# A Nanobody on a Mixed Helix-and-Loop Surface of RidA

The target is enamine deaminase RidA from *Sphingobium* sp. SCG-1, a member of a family known for clearing reactive enamine and imine intermediates. The site poses a familiar problem in recognition: greasy side chains lie among acids and amides, so a binder must bury hydrophobic surface without leaving charges and polar groups unanswered. The binder here is a nanobody, a single antibody domain that reaches its target mainly through three loops, CDR1 to CDR3. All structures and binding effects described are computed estimates, and only experiment could confirm them.

Target sequence: MVVHGERLAAAGLTLPLSQAVEANGFVFVSGQLGFLEGRLVDGGIREQTQVAIDNIQAALCEHNLSLRDVVRVGIWLKSPHDFPVFNEVYAKHFGPRFPARATVVSDLMLEDAVVEIDAIAARPQ

Starting nanobody sequence: QVQLVESGGALVQPGGSLRLSCAASGFISNIYLMRWYRQAPGKEREWVAGMFTLSGRTSYEDSVKGRFTISRDDARNTVYLQMNSLKPEDTAVYYCNVRSSSSYWGQGTQVTVSS

Co-folded model of the target and the binder:
């Protein structure tokens, strides 16, 4: 997380993952939560989805790509009841040419997380 | 080479207001984050405010919440910091920061709050 969170990485919280990895013209973005400044944002599915997408954009921008370059997303929702609101927020940022997508219901590694999103982007020629 | 240029720093009395501006000398692609930092004499540079470009979501350091507002001109990638109810402890050089695949910094603008 990059808005304020450069110090949070320095606080010794290290996970064995990269935010994004580029290989063979594709950028693979690790699953993003609604995590801002070291914590999950308040506001449930709507706010957590928005922040998770902000985090995907940040990872892609580090690789000189944008959300328009995303070809695949994976989505984990804590509850199927959140699916309509999730789609509302998601469609604002990924339409009208939507990437391939899988959406499933699953528990998440943080108790209060309600959504996780990963992405694969393809670098234009 | 693209440079950020801050302007608007001045000497003001406590309780006064200032608006800082930050403009880029050229195009920067894929900006995702716009921030303000400040550095008082003898202290480390500290984060003040930030904004995500996608959502427009803002965040603030606790001591400036309610007094400072970060904003932008969507058409020109210009960043502003509106500073109200200024206090002597706000005295610092203020730096604009823009993040893309690289981090871009301005040279700073001096804000002095003194009676």
């Amino acid at each position: 997380m990059v808005v304020h969170g450069e110090r949070l990485a320095a606080a010794g919280l290290t996970l064995p993952l990269s935010q994004a990895v580029e290989a063979n013209g594709f950028v693979f973005v690790s699953g993003q939560l609604g995590f801002l400044e070291g914590r999950l944002v308040d506001g449930g599915i709507r706010e957590q989805t928005q922040v998770a997408i902000d985090n995907i954009q940040a990872a892609l921008c580090e690789h000189n790509l944008s959300l328009r370059d995303v070809v695949r997303v994976g989505i984990w929702l804590k509850s199927p009841h959140d699916f309509p609101v999730f789609n509302e927020v998601y469609a604002k940022h990924f339409g009208p040419r939507f990437p391939a997508r899988a959406t499933v219901v699953s528990d998440l590694m943080l108790e209060d997380a309600v959504v996780e999103i990963d992405a694969i982007a393809a670098r234009p020629q | 080479q693209v440079q950020l240029v801050e302007s608007g720093g001045a000497l003001v009395q406590p309780g006064g207001s200032l608006r800082l501006s930050c403009a880029a000398s050229g195009f920067i692609s894929n900006i995702y984050l716009m921030r303000w930092y400040r550095q008082a004499p003898g202290k480390e540079r500290e984060w003040v405010a930030g904004m995500f470009t996608l959502s427009g979501r803002t965040s603030y350091e606790d001591s400036v919440k309610g007094r400072f507002t970060i904003s932008r001109d969507d058409a020109r990638n210009t960043v502003y910091l509106q500073m109200n109810s200024l206090k002597p402890e706000d005295t610092a050089v203020y730096y604009c920061n823009v993040r893309s695949s690289s981090s871009y910094w301005g040279q700073g603008t001096q804000v002095t709050v003194s009676s």

Residues are numbered sequentially along each chain, not by an antibody scheme. The target offers a helical face with Q50, V51, I53, D54, Q57, A58, C61 and E62, flanked by loop residues such as L36, E37, R39, V41 and N64. In the starting model, binder Y32 (CDR1) packs against A58, C61 and E62 and hydrogen-bonds to E62. In CDR2, F52 covers V3, L36 and D54, while L54 sits among I53, Q57, L67 and H93. R99 (CDR3) forms a salt bridge with E62. This nanobody is the first working design, and each new design is compared with the working design of the moment.

1. The substitutions are N30M and R35L in CDR1 and S55V in CDR2. The design is expected to reduce affinity severely, and the working design stands. Before the change, N30 packs against target C61 and N64, R35 bonds to the backbone of V2 and pairs with E6, and S55 touches Q50 and hydrogen-bonds to D54. The new side chains have no reliable modelled placement. One plausible reason is that leucine cannot replace arginine's positive charge opposite E6, though the three effects cannot be separated.

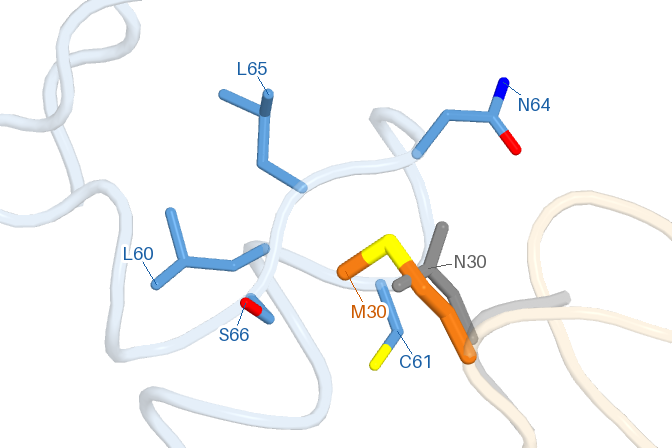
Close-up of N30M, laid onto the earlier design's pose, with the old side chain gray, the new one orange and target residues including C61, N64 and L65 blue. Each close-up shows one of several predicted models, with close polar atoms joined by dashes; some don't hold up in repeat predictions, and the text doesn't count them.

2. Y32R (CDR1), R57L (CDR2) and S100G (CDR3) are made together. By the score this design is far inferior, so none of them is carried forward. Y32 had packed on target A58, C61 and E62 with a hydrogen bond to E62; R57 had lain against L36 and V51 and paired with E47; S100 had made only glancing contact with C61 and E62. No trustworthy pose replaces these contacts. Arginine could in principle attract E62, but it lacks tyrosine's aromatic ring, which may matter beside A58 and C61.

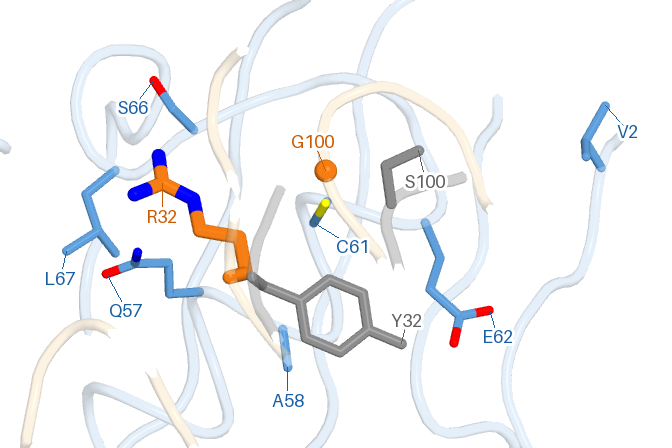
Close-up of Y32R and S100G, with target residues including A58, C61 and E62.

3. Here F52Y in CDR2 is paired with S101P in CDR3. The design is inferior to the working design, which is kept. F52 originally packs on target V3, L36 and D54, and S101 rests against E62 while hydrogen-bonding to N64. The model gives neither newcomer a dependable position. Tyrosine keeps the aromatic ring and proline gives up the serine hydroxyl, but the old contacts alone do not explain the result or assign it to either change.

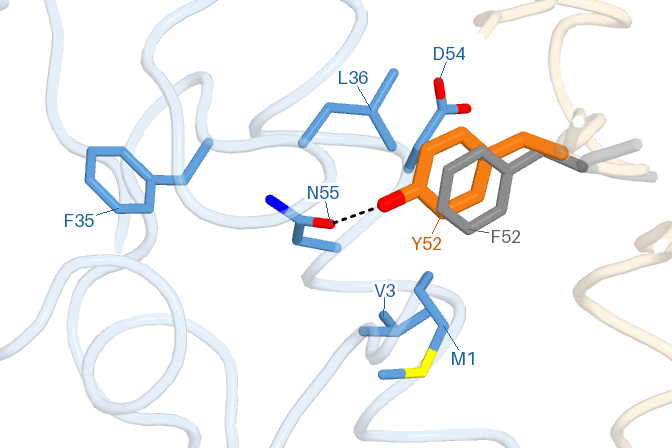
Close-up of F52Y, with target residues including V3, L36, D54 and N55.

4. This design carries F52L and S55A, both in CDR2. It is expected to reduce affinity by a large margin, and the working design is unchanged. F52 had covered target V3, L36 and D54, and S55 had packed on Q50 and hydrogen-bonded to D54. The interface is not confidently modelled after the swap. Both replacements shrink the side chain, and alanine also lacks the hydroxyl that can answer D54, so lost surface and lost polarity may both contribute.

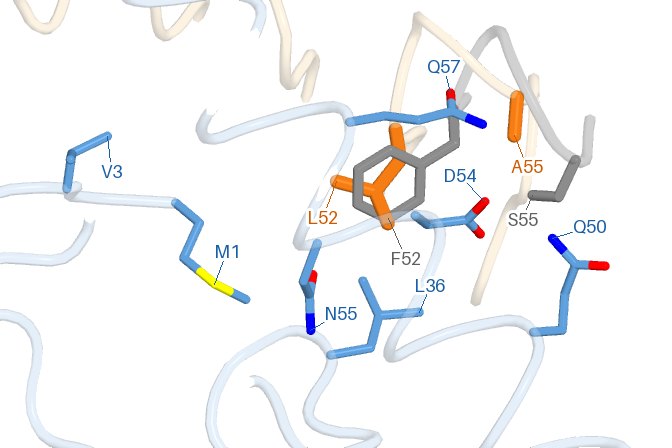
Close-up of F52L and S55A, with target residues including L36, Q50 and D54.

5. F52Y is now combined with S55N, again within CDR2. The score places this design far below the working design, which remains in place. The contacts at stake are F52's packing on target V3, L36 and D54, and S55's packing on Q50 with its hydrogen bond to D54. Neither substitute settles into a credible pose. Asparagine is polar like serine but larger, and tyrosine remains aromatic, so the contacts do not account for so large a loss.

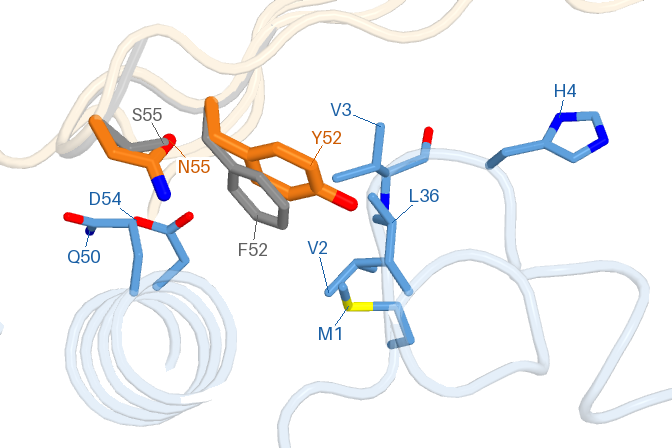
Close-up of F52Y and S55N, laid onto the earlier design's pose, with target residues including V3, L36, Q50 and D54.

6. The substitutions are G50M in CDR2, with R99D and S101R in CDR3. A severe loss of affinity is predicted, and the working design is retained. G50 has no steady contact with the target, whereas R99 forms a salt bridge with E62 and S101 packs on E62 and hydrogen-bonds to N64. The altered loops cannot be placed with confidence. The likeliest problem is R99D, which sets an acid where a base had faced the target's own acid, E62.

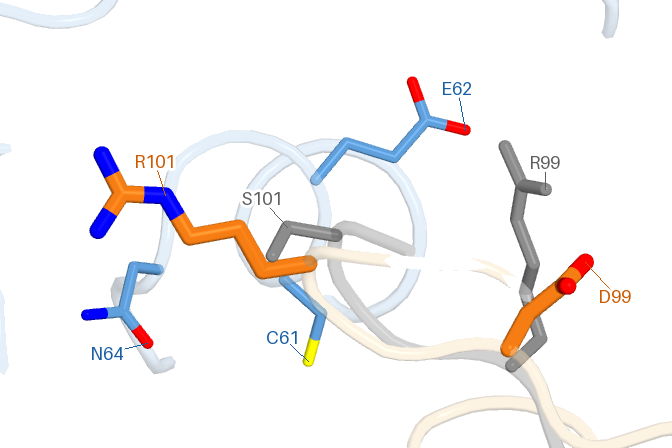
Close-up of R99D and S101R, with target residues C61, E62 and N64.

7. F52L and L54I in CDR2 join S102R in CDR3. The design is inferior by the score, and nothing is carried forward. F52 had packed on target V3, L36 and D54; L54 had filled the space among I53, Q57, L67 and H93; S102 had no steady partner. The new side chains lack a dependable placement. L54I keeps a hydrophobic group of similar size, so the loss of aromatic surface at position 52 is a possible cause, but not a proven one.

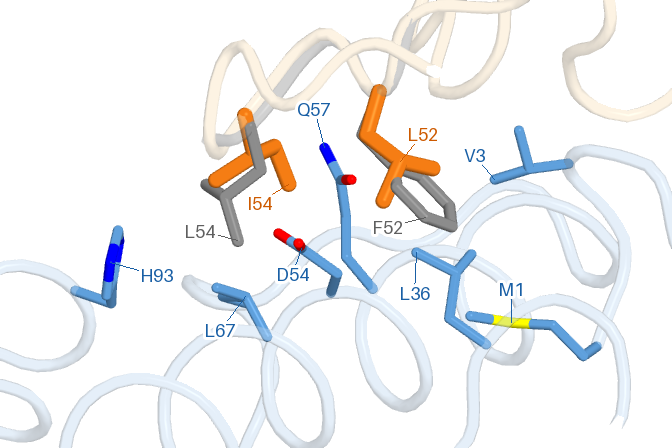
Close-up of F52L and L54I, laid onto the earlier design's pose, with target residues including L36, D54, L67 and H93.

8. This design brings together Y32F (CDR1), S59D (CDR2) and S101A (CDR3). It is expected to reduce affinity greatly, leaving the working design as it was. Y32 had both packed against target A58, C61 and E62 and hydrogen-bonded to E62; S59 had hydrogen-bonded to E37, and S101 to N64. With the changes, no convincing pose emerges. Phenylalanine keeps the ring but not the hydroxyl, while aspartate may repel E37; which matters more is unresolved.

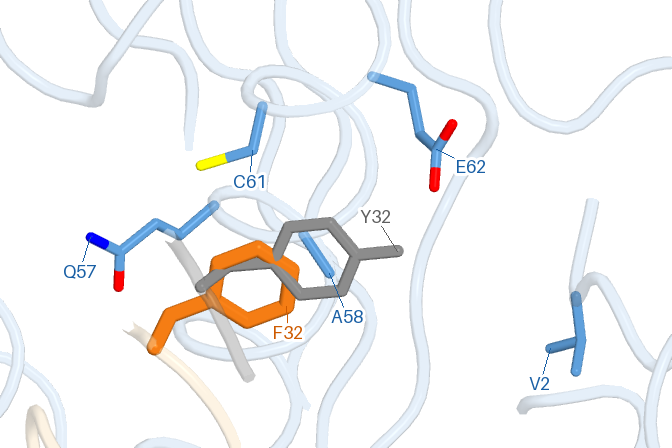
Close-up of Y32F, with target residues including A58, C61 and E62.

9. F52Y and R57Y are introduced together in CDR2. The design is superior by the score and becomes the working design, with both tyrosines carried forward. F52 had packed on target V3, L36 and D54; Y52 keeps L36 and D54 and gains a hydrogen bond to N55. R57 had packed on L36 and V51 and paired with E47; Y57 gives up that pairing but packs on L36, V41 and V51. The pose also shifts: binder R35 now pairs with E37 and K65 with D42, while S59 loses its bond to E37 and S101 its bond to N64. Tyrosine's mix of aromatic surface and hydroxyl seems to suit this border of greasy and polar groups, though the pair's effects are not separated.

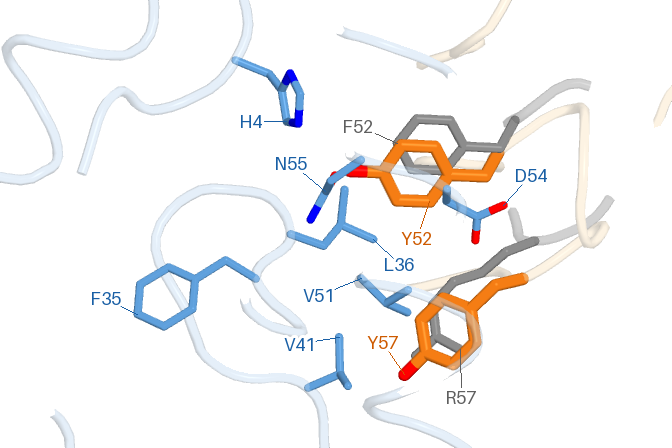
Close-up of F52Y and R57Y, with target residues including L36, V41, V51, D54 and N55.

10. On this new background come Y32I in CDR1 and L54N in CDR2. The design is far inferior by the score, and the working design holds. Y32 had packed on target A58, C61 and E62 and hydrogen-bonded to E62, while L54 had nestled against I53, Q57, L67 and H93. Neither replacement is modelled with confidence. Asparagine is a poor chemical match for the hydrophobic I53 and L67, and isoleucine cannot offer a hydroxyl to E62.

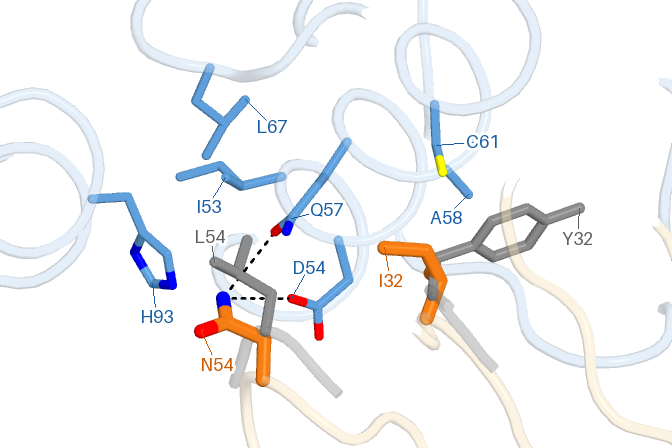
Close-up of Y32I and L54N, with target residues including I53, C61, L67 and H93.

11. Y57L (CDR2) is combined with S101N (CDR3). Affinity is expected to fall, and both substitutions are dropped. Y57 had packed on target L36, V41 and V51; L57 only grazes V51 and D54. S101 had lightly touched C61, E62 and N64, and N101 now packs on E62. The salt bridge between binder K65 and target D42 also disappears. Leucine's smaller, non-aromatic side chain probably covers less of the hydrophobic patch, and the added contact at E62 does not make up the difference.

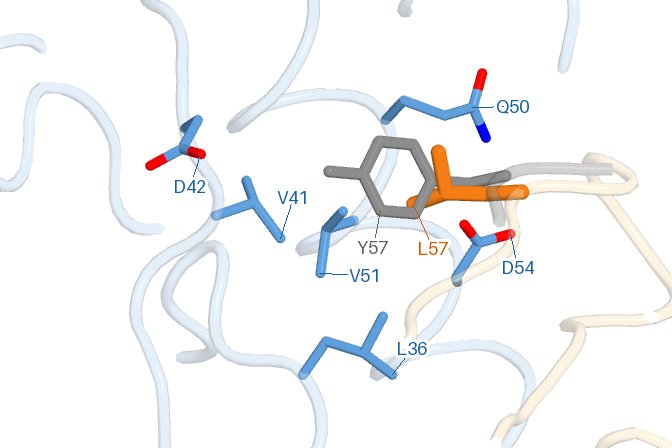
Close-up of Y57L, with target residues including L36, V41, V51 and D54.

12. Y32W in CDR1 accompanies S100T in CDR3. This design is far inferior, so the working design continues. Y32 had packed on target A58, C61 and E62 and hydrogen-bonded to E62; W32 still packs on A58 and C61 but loses its interactions with E62. Position 100 merely brushes E62 before and after. Elsewhere, the salt bridges from binder R35 to E37 and from K65 to D42 vanish. Aromatic bulk at position 32 thus appears insufficient when these polar and charged partners are lost.

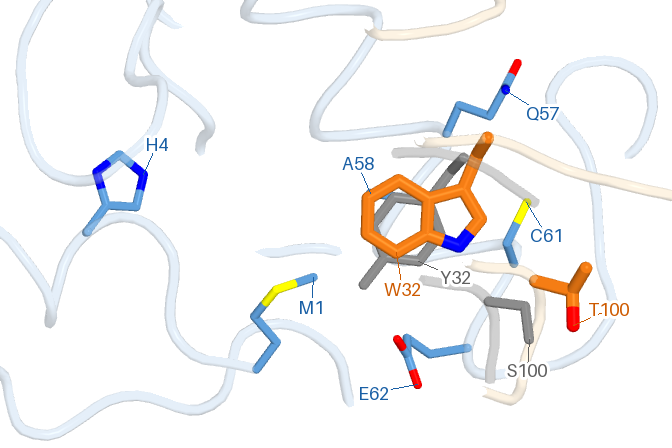
Close-up of Y32W and S100T, with target residues including A58, C61 and E62.

13. The pair is S55P in CDR2 and S101A in CDR3. A large drop in affinity is predicted, and neither change is kept. S55 hydrogen-bonds to target D54 through its backbone as well as its side chain, while S101 only lightly touches C61, E62 and N64. The replacement interface has no reliable pose. Proline offers no hydroxyl to D54, a plausible source of the loss, although S101A was made at the same time.

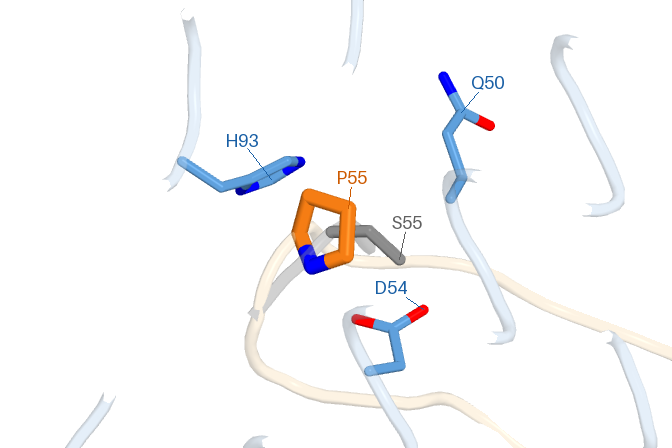
Close-up of S55P, laid onto the earlier design's pose, with target residues Q50, D54 and H93.

14. Y32R and R35W in CDR1 are joined by S100R in CDR3. By the score the design falls far behind, and the working design is preserved. Y32 had packed on target A58, C61 and E62 and bonded to E62, R35 had paired with E6 and E37, and S100 had barely reached E62. None of the new residues has a secure modelled position. Tryptophan removes the positive charge that faced E6 and E37, which may outweigh the arginines added elsewhere.

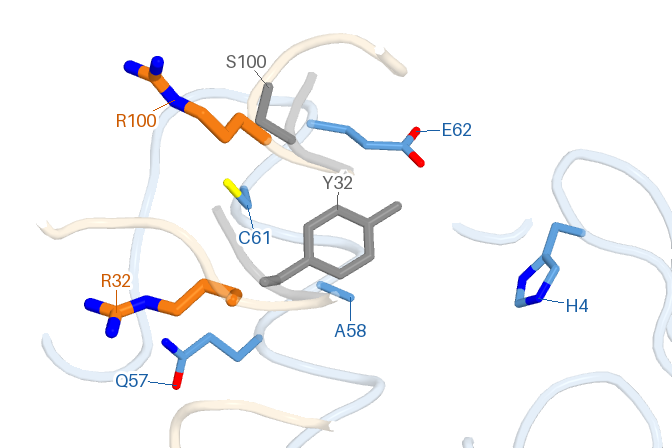
Close-up of Y32R and S100R, with target residues including A58, C61 and E62.

15. Y32L (CDR1), L54R (CDR2) and S101Y (CDR3) make up this design. It is expected to reduce affinity sharply, and the working design is unaltered. Y32's packing on target A58, C61 and E62, with its hydrogen bond to E62, is at risk, as is L54's packing on I53, Q57, L67 and H93; S101 had made only light contact. The model finds no firm placement for the replacements. Arginine's charge is probably unwelcome beside I53 and L67, but the combined result does not isolate it.

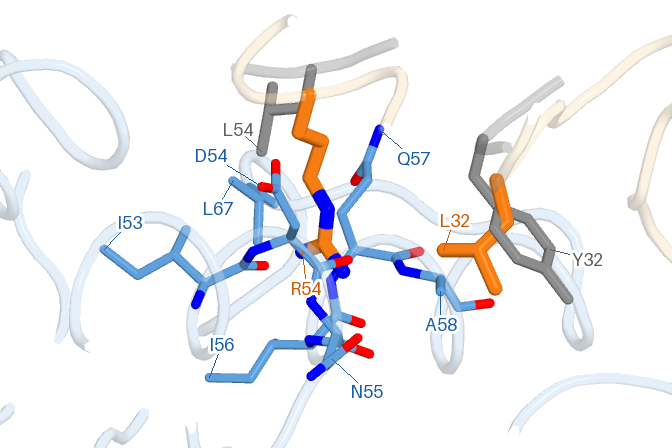
Close-up of Y32L and L54R, laid onto the earlier design's pose, with target residues including I53, Q57, A58 and L67.

16. Y32R and R35K in CDR1 are combined with Y52W in CDR2. The design is far inferior, and its substitutions are set aside. Y32 had packed on target A58, C61 and E62 and bonded to E62; R35 had paired with E6 and E37; Y52 had packed on L36 and D54 and hydrogen-bonded to N55. No dependable pose shows what replaces them. Lysine preserves the positive charge at position 35, so charge there does not explain the loss; tyrosine's hydroxyl, missing at positions 32 and 52, may.

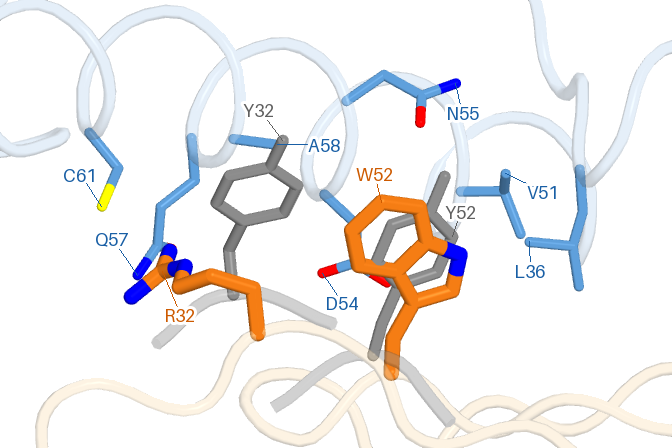
Close-up of Y32R and Y52W, with target residues including L36, D54, N55 and C61.

17. The substitutions are N30M in CDR1, with N97R and S101T in CDR3. The predicted loss of affinity is large, and the working design stays. N30 had packed on target C61, N97 had no steady contact, and S101 had lightly touched C61, E62 and N64. The changed residues cannot be positioned reliably. Threonine retains a hydroxyl, and methionine could in principle still pack on C61, so the earlier contacts do not explain the size of the loss.

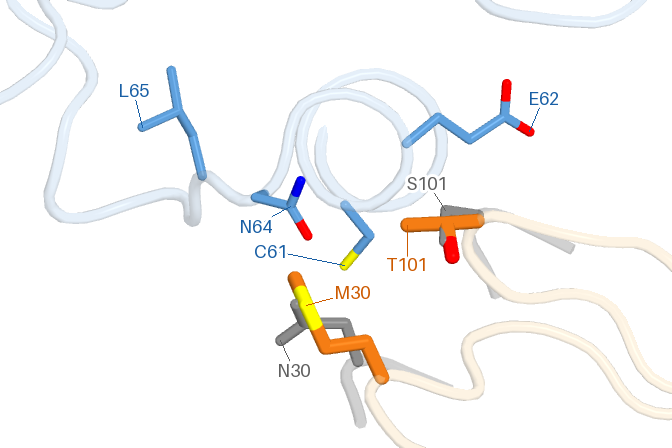
Close-up of N30M and S101T, with target residues C61, E62, N64 and L65.

18. R35Q (CDR1), S59D (CDR2) and S100D (CDR3) are tried together. The design is inferior by the score, and the working design is not replaced. R35 had formed salt bridges with target E6 and E37; Q35 only skims E37. S59 had packed on L36, whereas D59 lightly touches L36 and R39, and position 100 still barely meets E62. Binder Y37 gains a hydrogen bond to E37 and W47 packs on R39, but N30 loses C61. Neutral glutamine cannot form arginine's salt bridges, a likely part of the deficit.

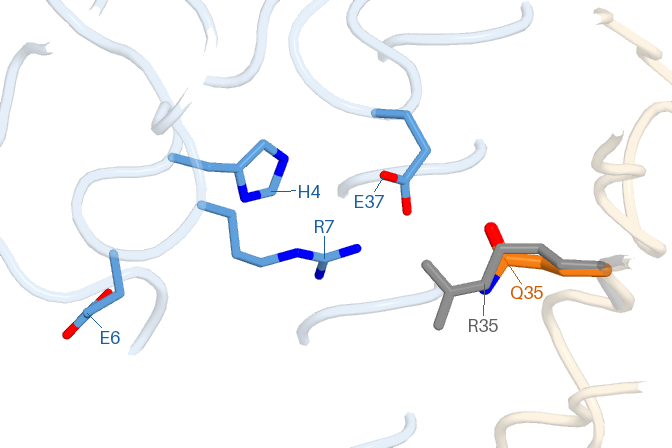
Close-up of R35Q, with target residues H4, E6, R7 and E37.

19. R99K, S100G and S101P all fall in CDR3. The design is superior by the score, and all three substitutions enter the working design. R99 had formed a salt bridge with target E62, and K99 keeps it. Position 100 touches E62 only lightly before and after. S101 had lightly brushed C61, E62 and N64; P101 packs on C61 and E62. Binder N30 also gains a hydrogen bond to N64. The firmer packing of proline's nonpolar ring may help, but the gain belongs to the set, not to any one member.

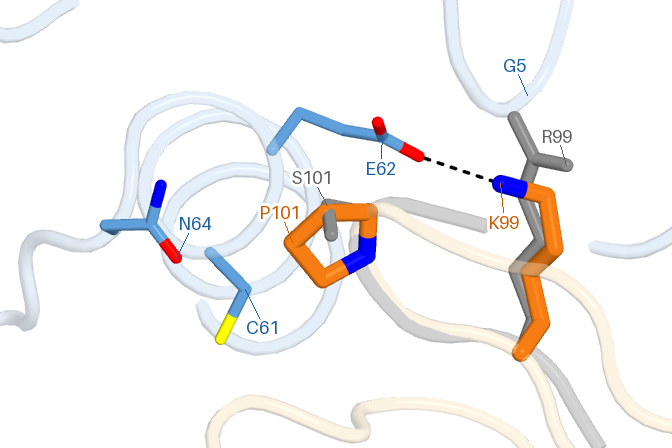
Close-up of R99K and S101P, with target residues G5, C61, E62 and N64.

With every design now considered, the best is the last working design, which carries F52Y, R57Y, R99K, S100G and S101P. It is predicted to be far superior to the starting nanobody, and its modelled interface is held with moderate confidence.

Final nanobody sequence: QVQLVESGGALVQPGGSLRLSCAASGFISNIYLMRWYRQAPGKEREWVAGMYTLSGYTSYEDSVKGRFTISRDDARNTVYLQMNSLKPEDTAVYYCNVKGPSSYWGQGTQVTVSS

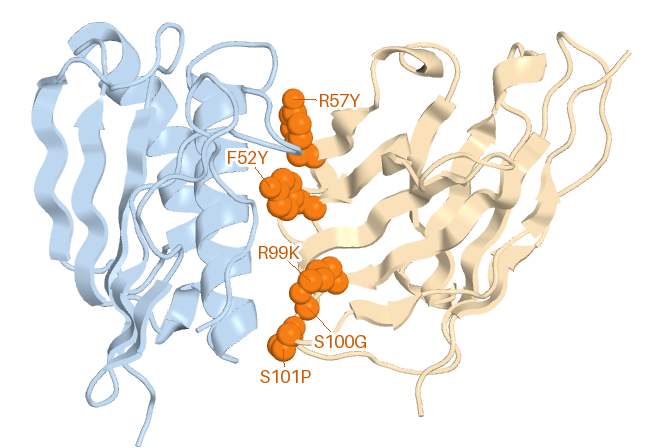
The whole final complex, with the target pale blue, the binder pale orange and the side chains that differ from the start shown as orange spheres.

The predictions favor a binder that matches this surface patch by patch. Along the helix at A58, C61 and E62, they favor tyrosine at position 32, which combines aromatic packing with a hydrogen bond. Arginine, phenylalanine, isoleucine, leucine and tryptophan all appear in losing designs there, though always with companions. Next to it, a positive side chain at position 99 suits E62: arginine and lysine both form the salt bridge, while aspartate appears in a far weaker design.

In CDR2, tyrosines at 52 and 57 are favored together, spanning L36, V41, V51, D54 and N55. The benefit depends on context, since F52Y also appears in losing designs with other partners. Leucine at 54 fits the pocket formed by I53, Q57, L67 and H93; asparagine and arginine bring unsuitable polarity or charge, and even isoleucine occurs in a losing combination. Serine at 55 is best left alone, as it answers D54 through both backbone and side chain, and valine, alanine, asparagine and proline all accompany losses.

Other positions call for more caution. Proline at 101 belongs to the best design but also to an inferior one, so its value seems to depend on its surroundings. Glycine at 100 likewise appears on both sides. Asparagine at 30 can reach N64, and methionine there has appeared only in losing designs. Changes to R35 also accompany losses, even when lysine keeps the charge, yet R35 is not among the steady contacts of the final model, so its role remains uncertain. Near R39, D62 provides a matching acid, while K65 lies close with like charge, a possible weak point. Overall, the predictions favor aromatic side chains with a hydroxyl where greasy and polar groups meet, a base opposite E62, and no acid there or polar intrusion into the leucine pocket.